Antibody binding to a Burkholderiales acyl carrier protein

This site on an acyl carrier protein from Burkholderiales poses a mixed chemical problem. Its helices expose leucine, methionine and isoleucine, while the neighbouring loops offer a tyrosine ring, acidic side chains and backbone polar groups. A binder has to cover the greasy surface without leaving those polar groups buried and unpaired. Every structure here is a prediction, and every statement about binding is inferred from those predictions rather than measured.

Target sequence: MDNHDKLRHAFTEVMKLDAARVTDALAYGEAPEWDSLAHMALVAELENAFGLMLDTEDIIAMSSVAEIRRILGRLGVQF

Starting antibody Fv, with heavy-chain and light-chain variable domains: VH: QVQLQQPGADLVRPGVSVKLSCKASGYTSTLSGINWVKQRPGQGLEWIGMILTSTGSARLSQKFKDKATLTVDKSSSTAYMQLSSPTSEDSAVYYCARLEHGPYKKLYWGQGTLVTVSA VL: DIVLTQSPASLTVSLGQRATISCRASKSVRIGSANYLEWYQQKPGQPPKLLIYRASNLESGIPARFSGSGSRTDFTLTINPVEADDVATYYCQQDLGFLITFGGGTKLEIK

Folding the sequences together gives this model.
């Protein structure tokens, strides 16, 4: 499973979204499925999927799929 | 309507771990969070952490990561917070507060448990 | 962590007057158009009671004399007119990304 698929899978697993909805524009608070509880579950899933420990500043900055991709890229995940 | 039941008081000896309970009634959703909040007499509110009821995944504030442990028993709809090595600084009211997944981003508070750690 | 600084720490007003309480966040609590800031009222011996959610939305059952305003880092709770039942401590709270912090509280008294 490539890193795009791992990222998409984390969203679909946590939020029960159709995979087609996981686009760079999908944003916290814009999608009703992505609230604070879902965000906590998503962070845990991302940490497991990519073998990372996300700090508070990064967790707060993860406000969209595009931002998550940027943050994970900075942490060594290649897309 | 979800209601949270907490024991009103717990008297605790120093150094003896205590486990506080927070029982939810009337409801279960696929995703909810139980928050724990500390308030010392005459002091403000301090967030301890949150646990997801569906998975048992928990996050603690940095201040409490070595003091508190959060668990959940789904079969009894009860969340727990264990205080390790209590001191007089841990004497406080401890609230549990439920956050539900959905558009209504608000906390539903329990009545609190007064923990008194004997000197 | 996002630090919330409330001012004043205590406030004394006359019945019928306006009370204004400030909350300043160390970082913006806004994502998109939503500000993730709440206001609570707490009376002695009781849990906190939600007044305002998402900075400016009045919670069901709360009197319209309570209002919230502000954006990003600067927020205000206004009580106008102040009534005897409003004697309490008021807290702002943010819950951006599930990581909750509270302001230090403002005690409201009536002279």
């Amino acid at each position: 499973m490539d890193n795009h698929d791992k990222l998409r899978h984390a969203f679909t697993e946590v939020m029960k979204l159709d995979a087609a909805r996981v686009t760079d524009a999908l944003a916290y608070g814009e999608a009703p499925e992505w609230d604070s509880l879902a965000h906590m579950a998503l962070v845990a899933e991302l940490e497991n999927a990519f073998g990372l420990m996300l700090d508070t500043e990064d967790i707060i900055a993860m406000s969209s799929v595009a931002e998550i991709r940027r943050i994970l890229g900075r942490l060594g995940v290649q897309f | 309507q979800v209601q949270l039941q907490q024991p009103g008081a717990d008297l605790v000896r120093p150094g003896v771990s205590v486990k506080l309970s927070c029982k939810a009634s009337g409801y279960t959703s696929t995703l909810s969070g139980i928050n724990w909040v500390k308030q010392r007499p005459g002091q403000g509110l301090e967030w301890i952490g949150m646990i997801l009821t569906s998975t048992g995944s928990a996050r603690l504030s940095q201040k409490f990561k070595d003091k508190a442990t959060l668990t959940v028993d789904k079969s009894s709809s009860t969340a727990y917070m264990q205080l390790s090595s209590p001191t007089s600084e841990d004497s406080a009211v401890y609230y549990c507060a439920r956050l539900e997944h959905g558009p209504y981003k608000k906390l539903y508070w329990g009545q609190g448990t007064l923990v008194t750690v004997s000197a | 962590d996002i630090v919330l600084t409330q001012s004043p720490a205590s406030l004394t007003v006359s019945l019928g007057q306006r009370a204004t309480i400030s909350c300043r966040a160390s970082k913006s609590v806004r994502i998109g158009s939503a500000n993730y800031l709440e206001w609570y009222q707490q009376k002695p011996g009781q849990p906190p009671k939600l007044l305002i959610y998402r900075a400016s939305n009045l919670e069901s059952g709360i009197p319209a004399r309570f209002s919230g305003s502000g954006s990003r880092t600067d927020f205000t709770l206004t009580i106008n007119p102040v009534e005897a039942d409003d004697v309490a401590t008021y807290y702002c709270q943010q819950d951006l990304g599930f990581l909750i912090t509270f302001g230090g509280g403002t005690k409201l008294e009536i002279k």

Residues are numbered sequentially along each chain, without an antibody numbering scheme. Each trial modifies the running best, initially the starting design, and is judged against it.

Trial 1. Heavy-chain Ser32→Leu + heavy-chain Leu52→Val + light-chain Phe98→Tyr is predicted to impair binding. In the running best, heavy-chain Ser32 (CDR-H1) grazes target Leu37, heavy-chain Leu52 (CDR-H2) covers target Met40 and Ala41, and light-chain Phe98 (CDR-L3) rests against target Ser36, His39, Met40 and Ile59. The variant cannot be placed reliably on the target, so its contacts are unknown and no single change can be blamed.

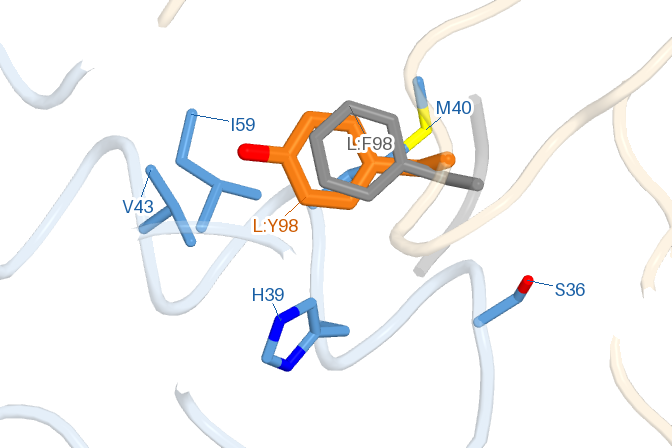
Light-chain Phe98→Tyr beside target Ser36, His39, Met40, Val43 and Ile59, with the old side chain in gray, the new one in orange and target residues in blue. Each close-up shows one of several predicted models, with close polar atoms joined by dashes; only those that persist from model to model count as bonds in the text.

Trial 2. With light-chain Phe98→Asn, predicted binding is weaker. The phenyl ring spans target Ser36, His39, Met40 and Ile59, whereas asparagine reaches only Met40. A small polar amide probably leaves too much of this partly hydrophobic surface uncovered.

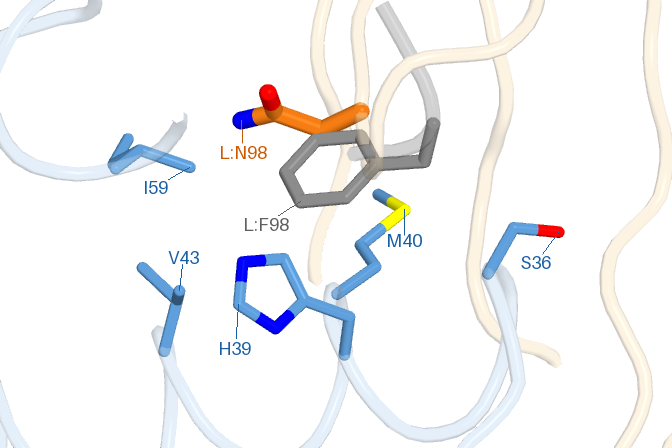
Light-chain Phe98→Asn with target Ser36, His39, Met40, Val43 and Ile59.

Trial 3. Heavy-chain Ser57→Leu is predicted to be damaging. The serine, in CDR-H2, makes only glancing contact with target Met40 and Ala44. Leucine might seem a natural partner for both, but the model finds no dependable binding mode. Crowding is one possible cause, though no contacts are available to confirm it.

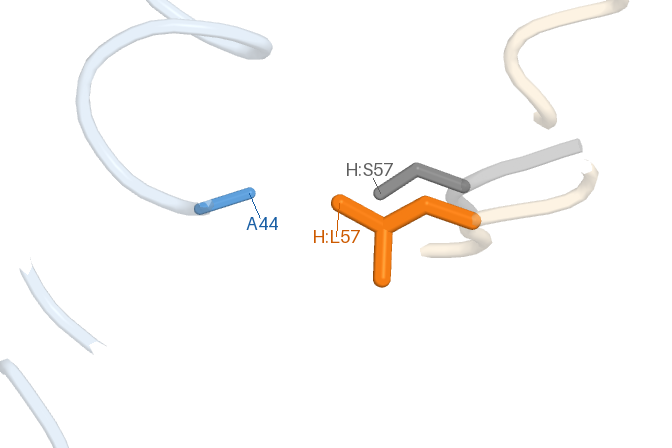
Heavy-chain Ser57→Leu near target Ala44.

Trial 4. Light-chain Gly97→Phe is predicted to improve binding and enters the running best. Glycine at this CDR-L3 position only brushes target Tyr28, His39 and Ile59. Phenylalanine lies against target Tyr28, His39, Ile60, Met62 and Ser63, and its backbone hydrogen-bonds to Tyr28. The ring appears to fill unused space between the target's loops and helices, outweighing the packing that light-chain Leu99 loses with target Thr56 and Ile60.

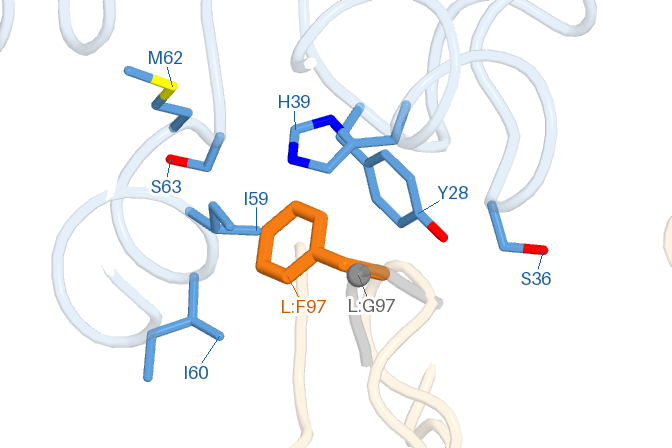
Light-chain Gly97→Phe among target Tyr28, His39, Ile59, Ile60, Met62 and Ser63.

Trial 5. Light-chain Phe98→Trp gives weaker predicted binding. Tryptophan keeps target His39, Met40 and Ile59 and reaches Val43, but gives up Ser36. Heavy-chain Met50 also loses its contact with target Met40. The larger ring may disturb the way the two antibody chains close around that methionine, which suggests that aromatic character alone is not enough here.

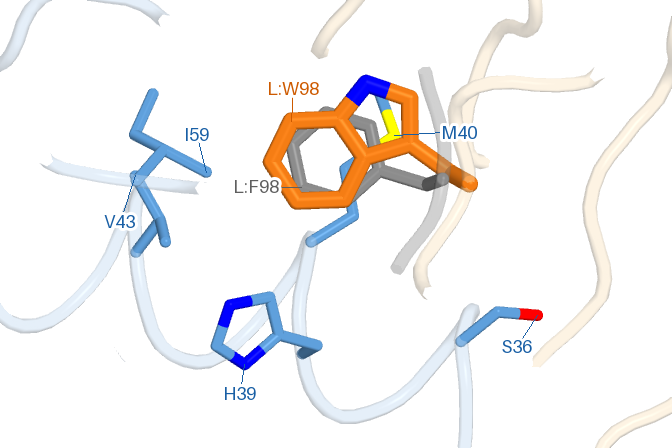
Light-chain Phe98→Trp with target Ser36, His39, Met40, Val43 and Ile59.

Trial 6. Light-chain Leu99→Val is predicted to be tolerated, with essentially no change in binding, and the running best keeps leucine. By now this CDR-L3 side chain only skims target Thr56, Ile59 and Ile60, and valine skims Thr56 alone. Trimming such a peripheral residue seems to cost little.

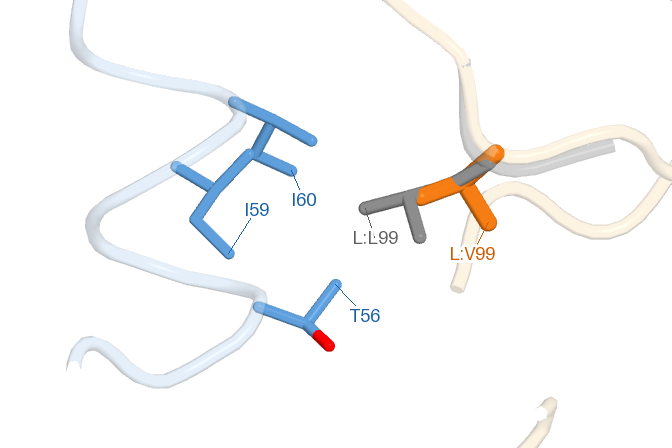
Light-chain Leu99→Val near target Thr56, Ile59 and Ile60.

Trial 7. Heavy-chain Leu52→Val, this time alone, is predicted to impair binding. Leucine covers both Met40 and Ala41 on the target helix, while valine retains only Met40. Both side chains are hydrophobic, so the likely shortcoming is the shorter reach of valine.

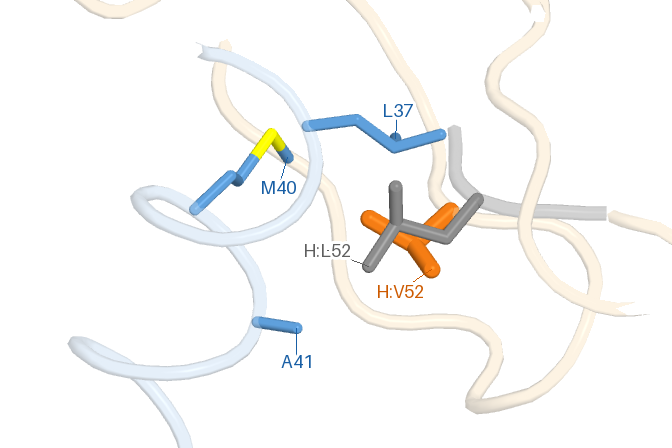
Heavy-chain Leu52→Val with target Leu37, Met40 and Ala41.

Trial 8. For light-chain Phe98→Leu, predicted binding is much weaker. Leucine keeps target Ser36 and Met40 and picks up Leu37, but loses His39 and Ile59. Light-chain Leu99 regains target Ile60, yet light-chain Phe97 loses its backbone hydrogen bond to target Tyr28, and heavy-chain His101 no longer rests on target Glu33. These scattered effects suggest that the flat phenyl ring helps set the position of the whole interface.

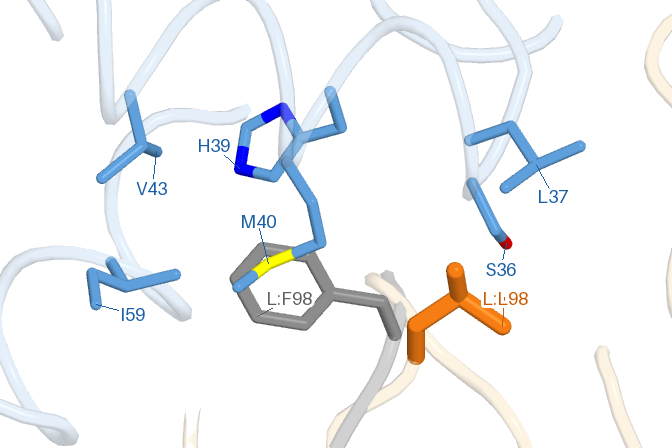
Light-chain Phe98→Leu with target Ser36, Leu37, His39, Met40 and Ile59.

Trial 9. Heavy-chain Leu31→Ser + heavy-chain Met50→Pro + light-chain Phe97→Glu is predicted to be severely damaging. Before the changes, heavy-chain Leu31 and Met50 both cover target Leu37, with Met50 also touching target Met40, and light-chain Phe97 sits between target Tyr28 and Ile60. No trustworthy complex emerges afterwards. Lost hydrophobic cover, backbone strain from proline and a charge on a largely nonpolar patch are all plausible causes that this trial cannot separate.

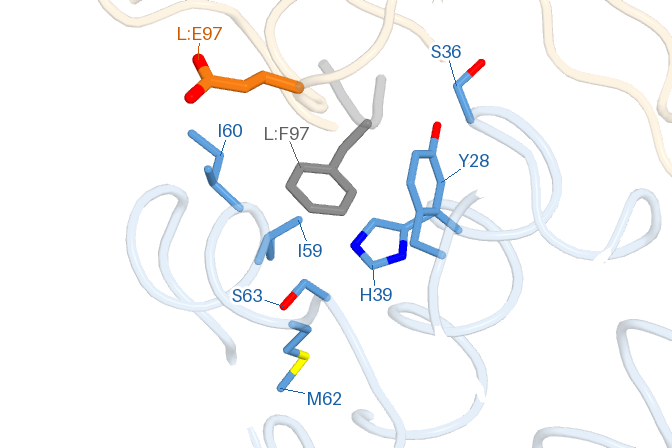
Light-chain Phe97→Glu among target Tyr28, His39, Ile60, Met62 and Ser63.

Trial 10. Light-chain Ile31→Ser + Tyr36→Phe + Ile100→Val is predicted to be strongly advantageous, and all three changes join the running best. In light-chain CDR-L1, Ser31 keeps the isoleucine's contact with target Tyr28 and adds a hydrogen bond to its backbone, while Phe36 touches target Gly29 as well as Tyr28. Light-chain position 100 has no lasting target contact with either side chain. Light-chain Ser33 gains hydrogen bonds to target Gly29 and Glu30, and heavy-chain His101 trades its hydrogen bond to target Asp35 for one to the Glu33 backbone. The smaller side chains may let CDR-L1 settle against the target loop, but the credit belongs to the set.

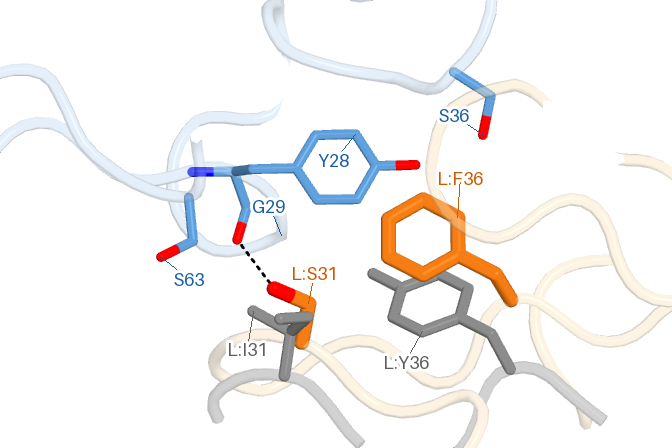
Light-chain Tyr36→Phe and Ile31→Ser with target Tyr28, Gly29, Ser36 and Ser63.

Trial 11. Heavy-chain Leu52→Ile + heavy-chain Arg59→Ser + light-chain Ser31→Asn makes predicted binding far weaker. Heavy-chain Ile52 and light-chain Asn31 preserve their predecessors' contacts. Heavy-chain Ser59, in CDR-H2, still touches target Met40 but lacks the arginine's salt bridge to target Glu47. Light-chain Asp95 shifts its backbone hydrogen bond from target Ser36 to Tyr28, and new packing appears on target Met15 and Tyr28. The missing charge pair is a reasonable suspect, although it is not tested alone.

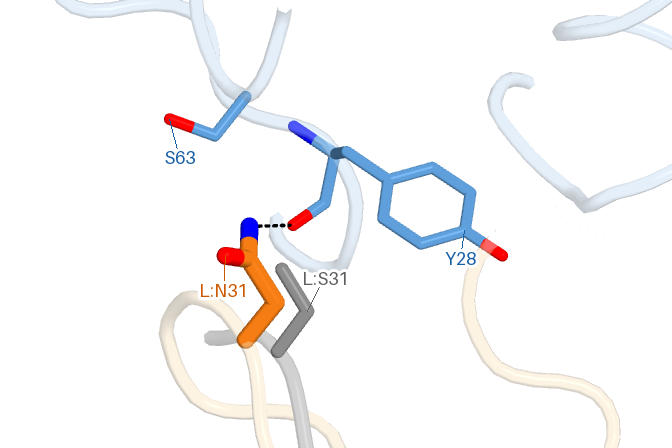
Light-chain Ser31→Asn near target Tyr28 and Ser63.

Trial 12. Heavy-chain Leu107→Ile is predicted to improve binding and is carried forward. Neither side chain at this CDR-H3 position makes a sustained contact with the target, and the only difference seen is that light-chain Asp95 stops packing against target Ser36. The contacts do not explain the gain, though an indirect effect on loop shape is possible.

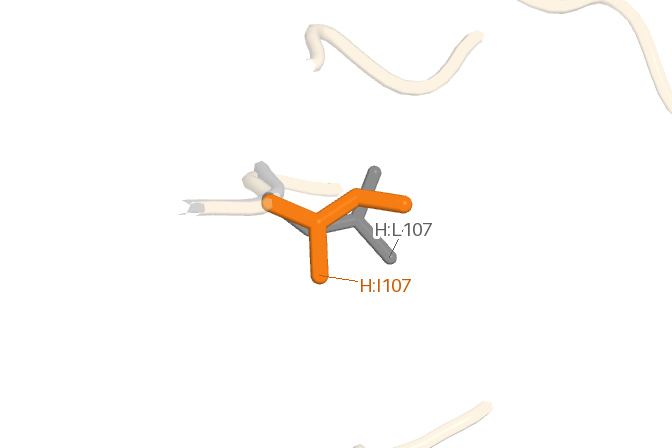
Heavy-chain Leu107→Ile, with no target residue close enough to be drawn.

Trial 13. Heavy-chain Ser32→Tyr + heavy-chain Leu99→Ala + light-chain Phe98→Leu is predicted to impair binding greatly. Like the serine, heavy-chain Tyr32 only grazes target Leu37. In CDR-H3, heavy-chain Ala99 reduces the leucine's firm contact with that same residue to a light touch. Light-chain Leu98 retains only target Ile59, losing Ser36, His39 and Met40. Given trial 8, removing the phenyl ring probably contributes, and thinner cover over target Leu37 may add to the loss.

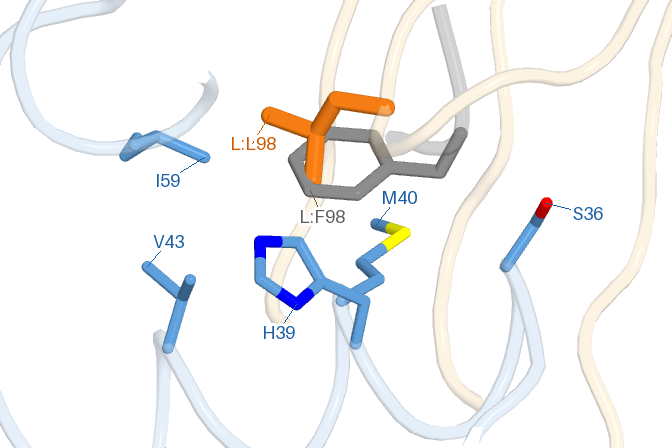
Light-chain Phe98→Leu with target Ser36, His39, Met40, Val43 and Ile59.

Trial 14. With light-chain Ser31→Ile + Phe36→Tyr + Phe97→Gly, which restores three starting residues, predicted binding is much weaker. Light-chain Gly97 keeps the backbone hydrogen bond to target Tyr28 but loses the ring's packing on Tyr28, His39, Ile60 and Ser63. Light-chain Ile31 cannot make the serine's hydrogen bond, and light-chain Ala34 loses its backbone pairing with target Gly29. A new hydrogen bond from light-chain Tyr36 to the Gly29 backbone and some added packing on target Asp35, Val43, Ile60 and Ser63 apparently do not compensate. The result agrees with trials 4 and 10 without ranking the three positions.

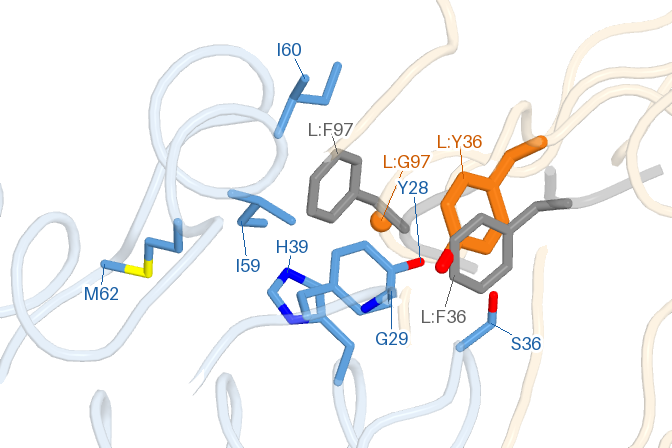
Light-chain Phe97→Gly and Phe36→Tyr with target Tyr28, Gly29, His39, Ile60 and Met62.

Trial 15. Heavy-chain Ser32→Lys is predicted to be highly damaging. Serine and lysine both make only marginal contact with target Leu37, so the contacts leave the result unexplained. This CDR-H1 position may have little room for a larger side chain. That would also fit leucine and tyrosine in trials 1 and 13, although those came with other changes.

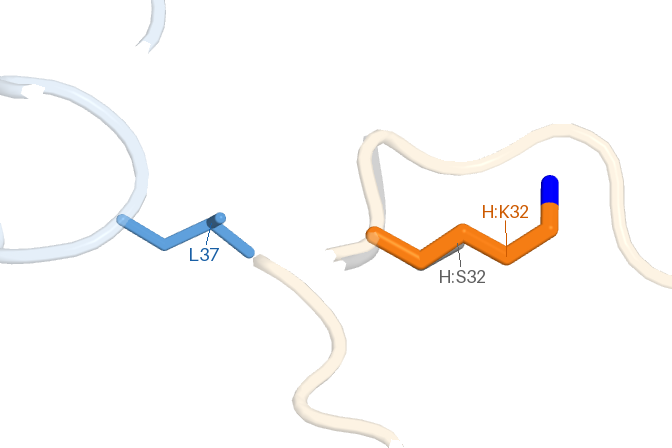
Heavy-chain Ser32→Lys near target Leu37.

The best design overall comes from trial 12 and carries light-chain Ile31→Ser + Tyr36→Phe + Gly97→Phe + Ile100→Val together with heavy-chain Leu107→Ile. Its interface is modelled with confidence, and its predicted binding is far stronger than that of the starting design.

Final sequence: VH: QVQLQQPGADLVRPGVSVKLSCKASGYTSTLSGINWVKQRPGQGLEWIGMILTSTGSARLSQKFKDKATLTVDKSSSTAYMQLSSPTSEDSAVYYCARLEHGPYKKIYWGQGTLVTVSA VL: DIVLTQSPASLTVSLGQRATISCRASKSVRSGSANFLEWYQQKPGQPPKLLIYRASNLESGIPARFSGSGSRTDFTLTINPVEADDVATYYCQQDLFFLVTFGGGTKLEIK

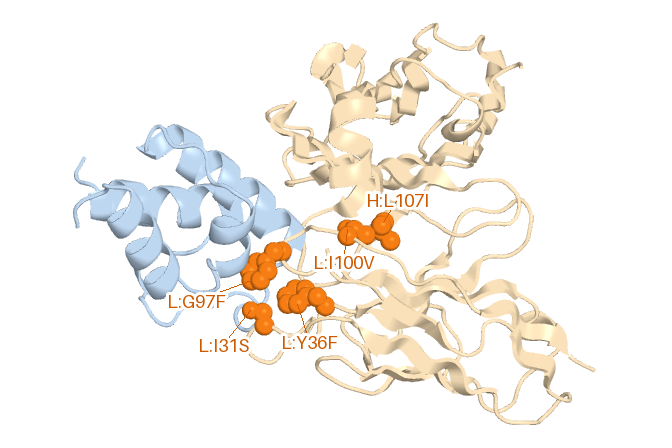
The whole final complex, with the target in pale blue, the binder in pale orange and side chains that differ from the start as orange spheres.

For this target, the predictions favor a pair of phenylalanines in CDR-L3. Light-chain Phe97 covers target Tyr28, His39 and Ile60, and light-chain Phe98 spans target Ser36, His39, Met40 and Ile59. They also favor hydrophobic cover over target Leu37, Met40 and Ala41, supplied by heavy-chain Leu31, Met50, Leu52 and Leu99, of which only Leu52 is tested alone. Heavy-chain Ile107 is preferred to leucine for reasons that remain unclear.

Around that core, the favored design pairs with the target's polar groups. Light-chain Ser31, Ser33 and Ala34 hydrogen-bond along target Tyr28 to Glu30, with light-chain Phe36 packed alongside. Heavy-chain His101 bonds to the backbone of target Glu33, and heavy-chain Arg59 supplies a positive charge for target Glu47. Support for these features comes from combined changes and modelled contacts. The predictions argue against asparagine, leucine or tryptophan at light-chain position 98, valine at heavy-chain position 52, and larger replacements for the heavy-chain serines, specifically lysine at 32 and leucine at 57.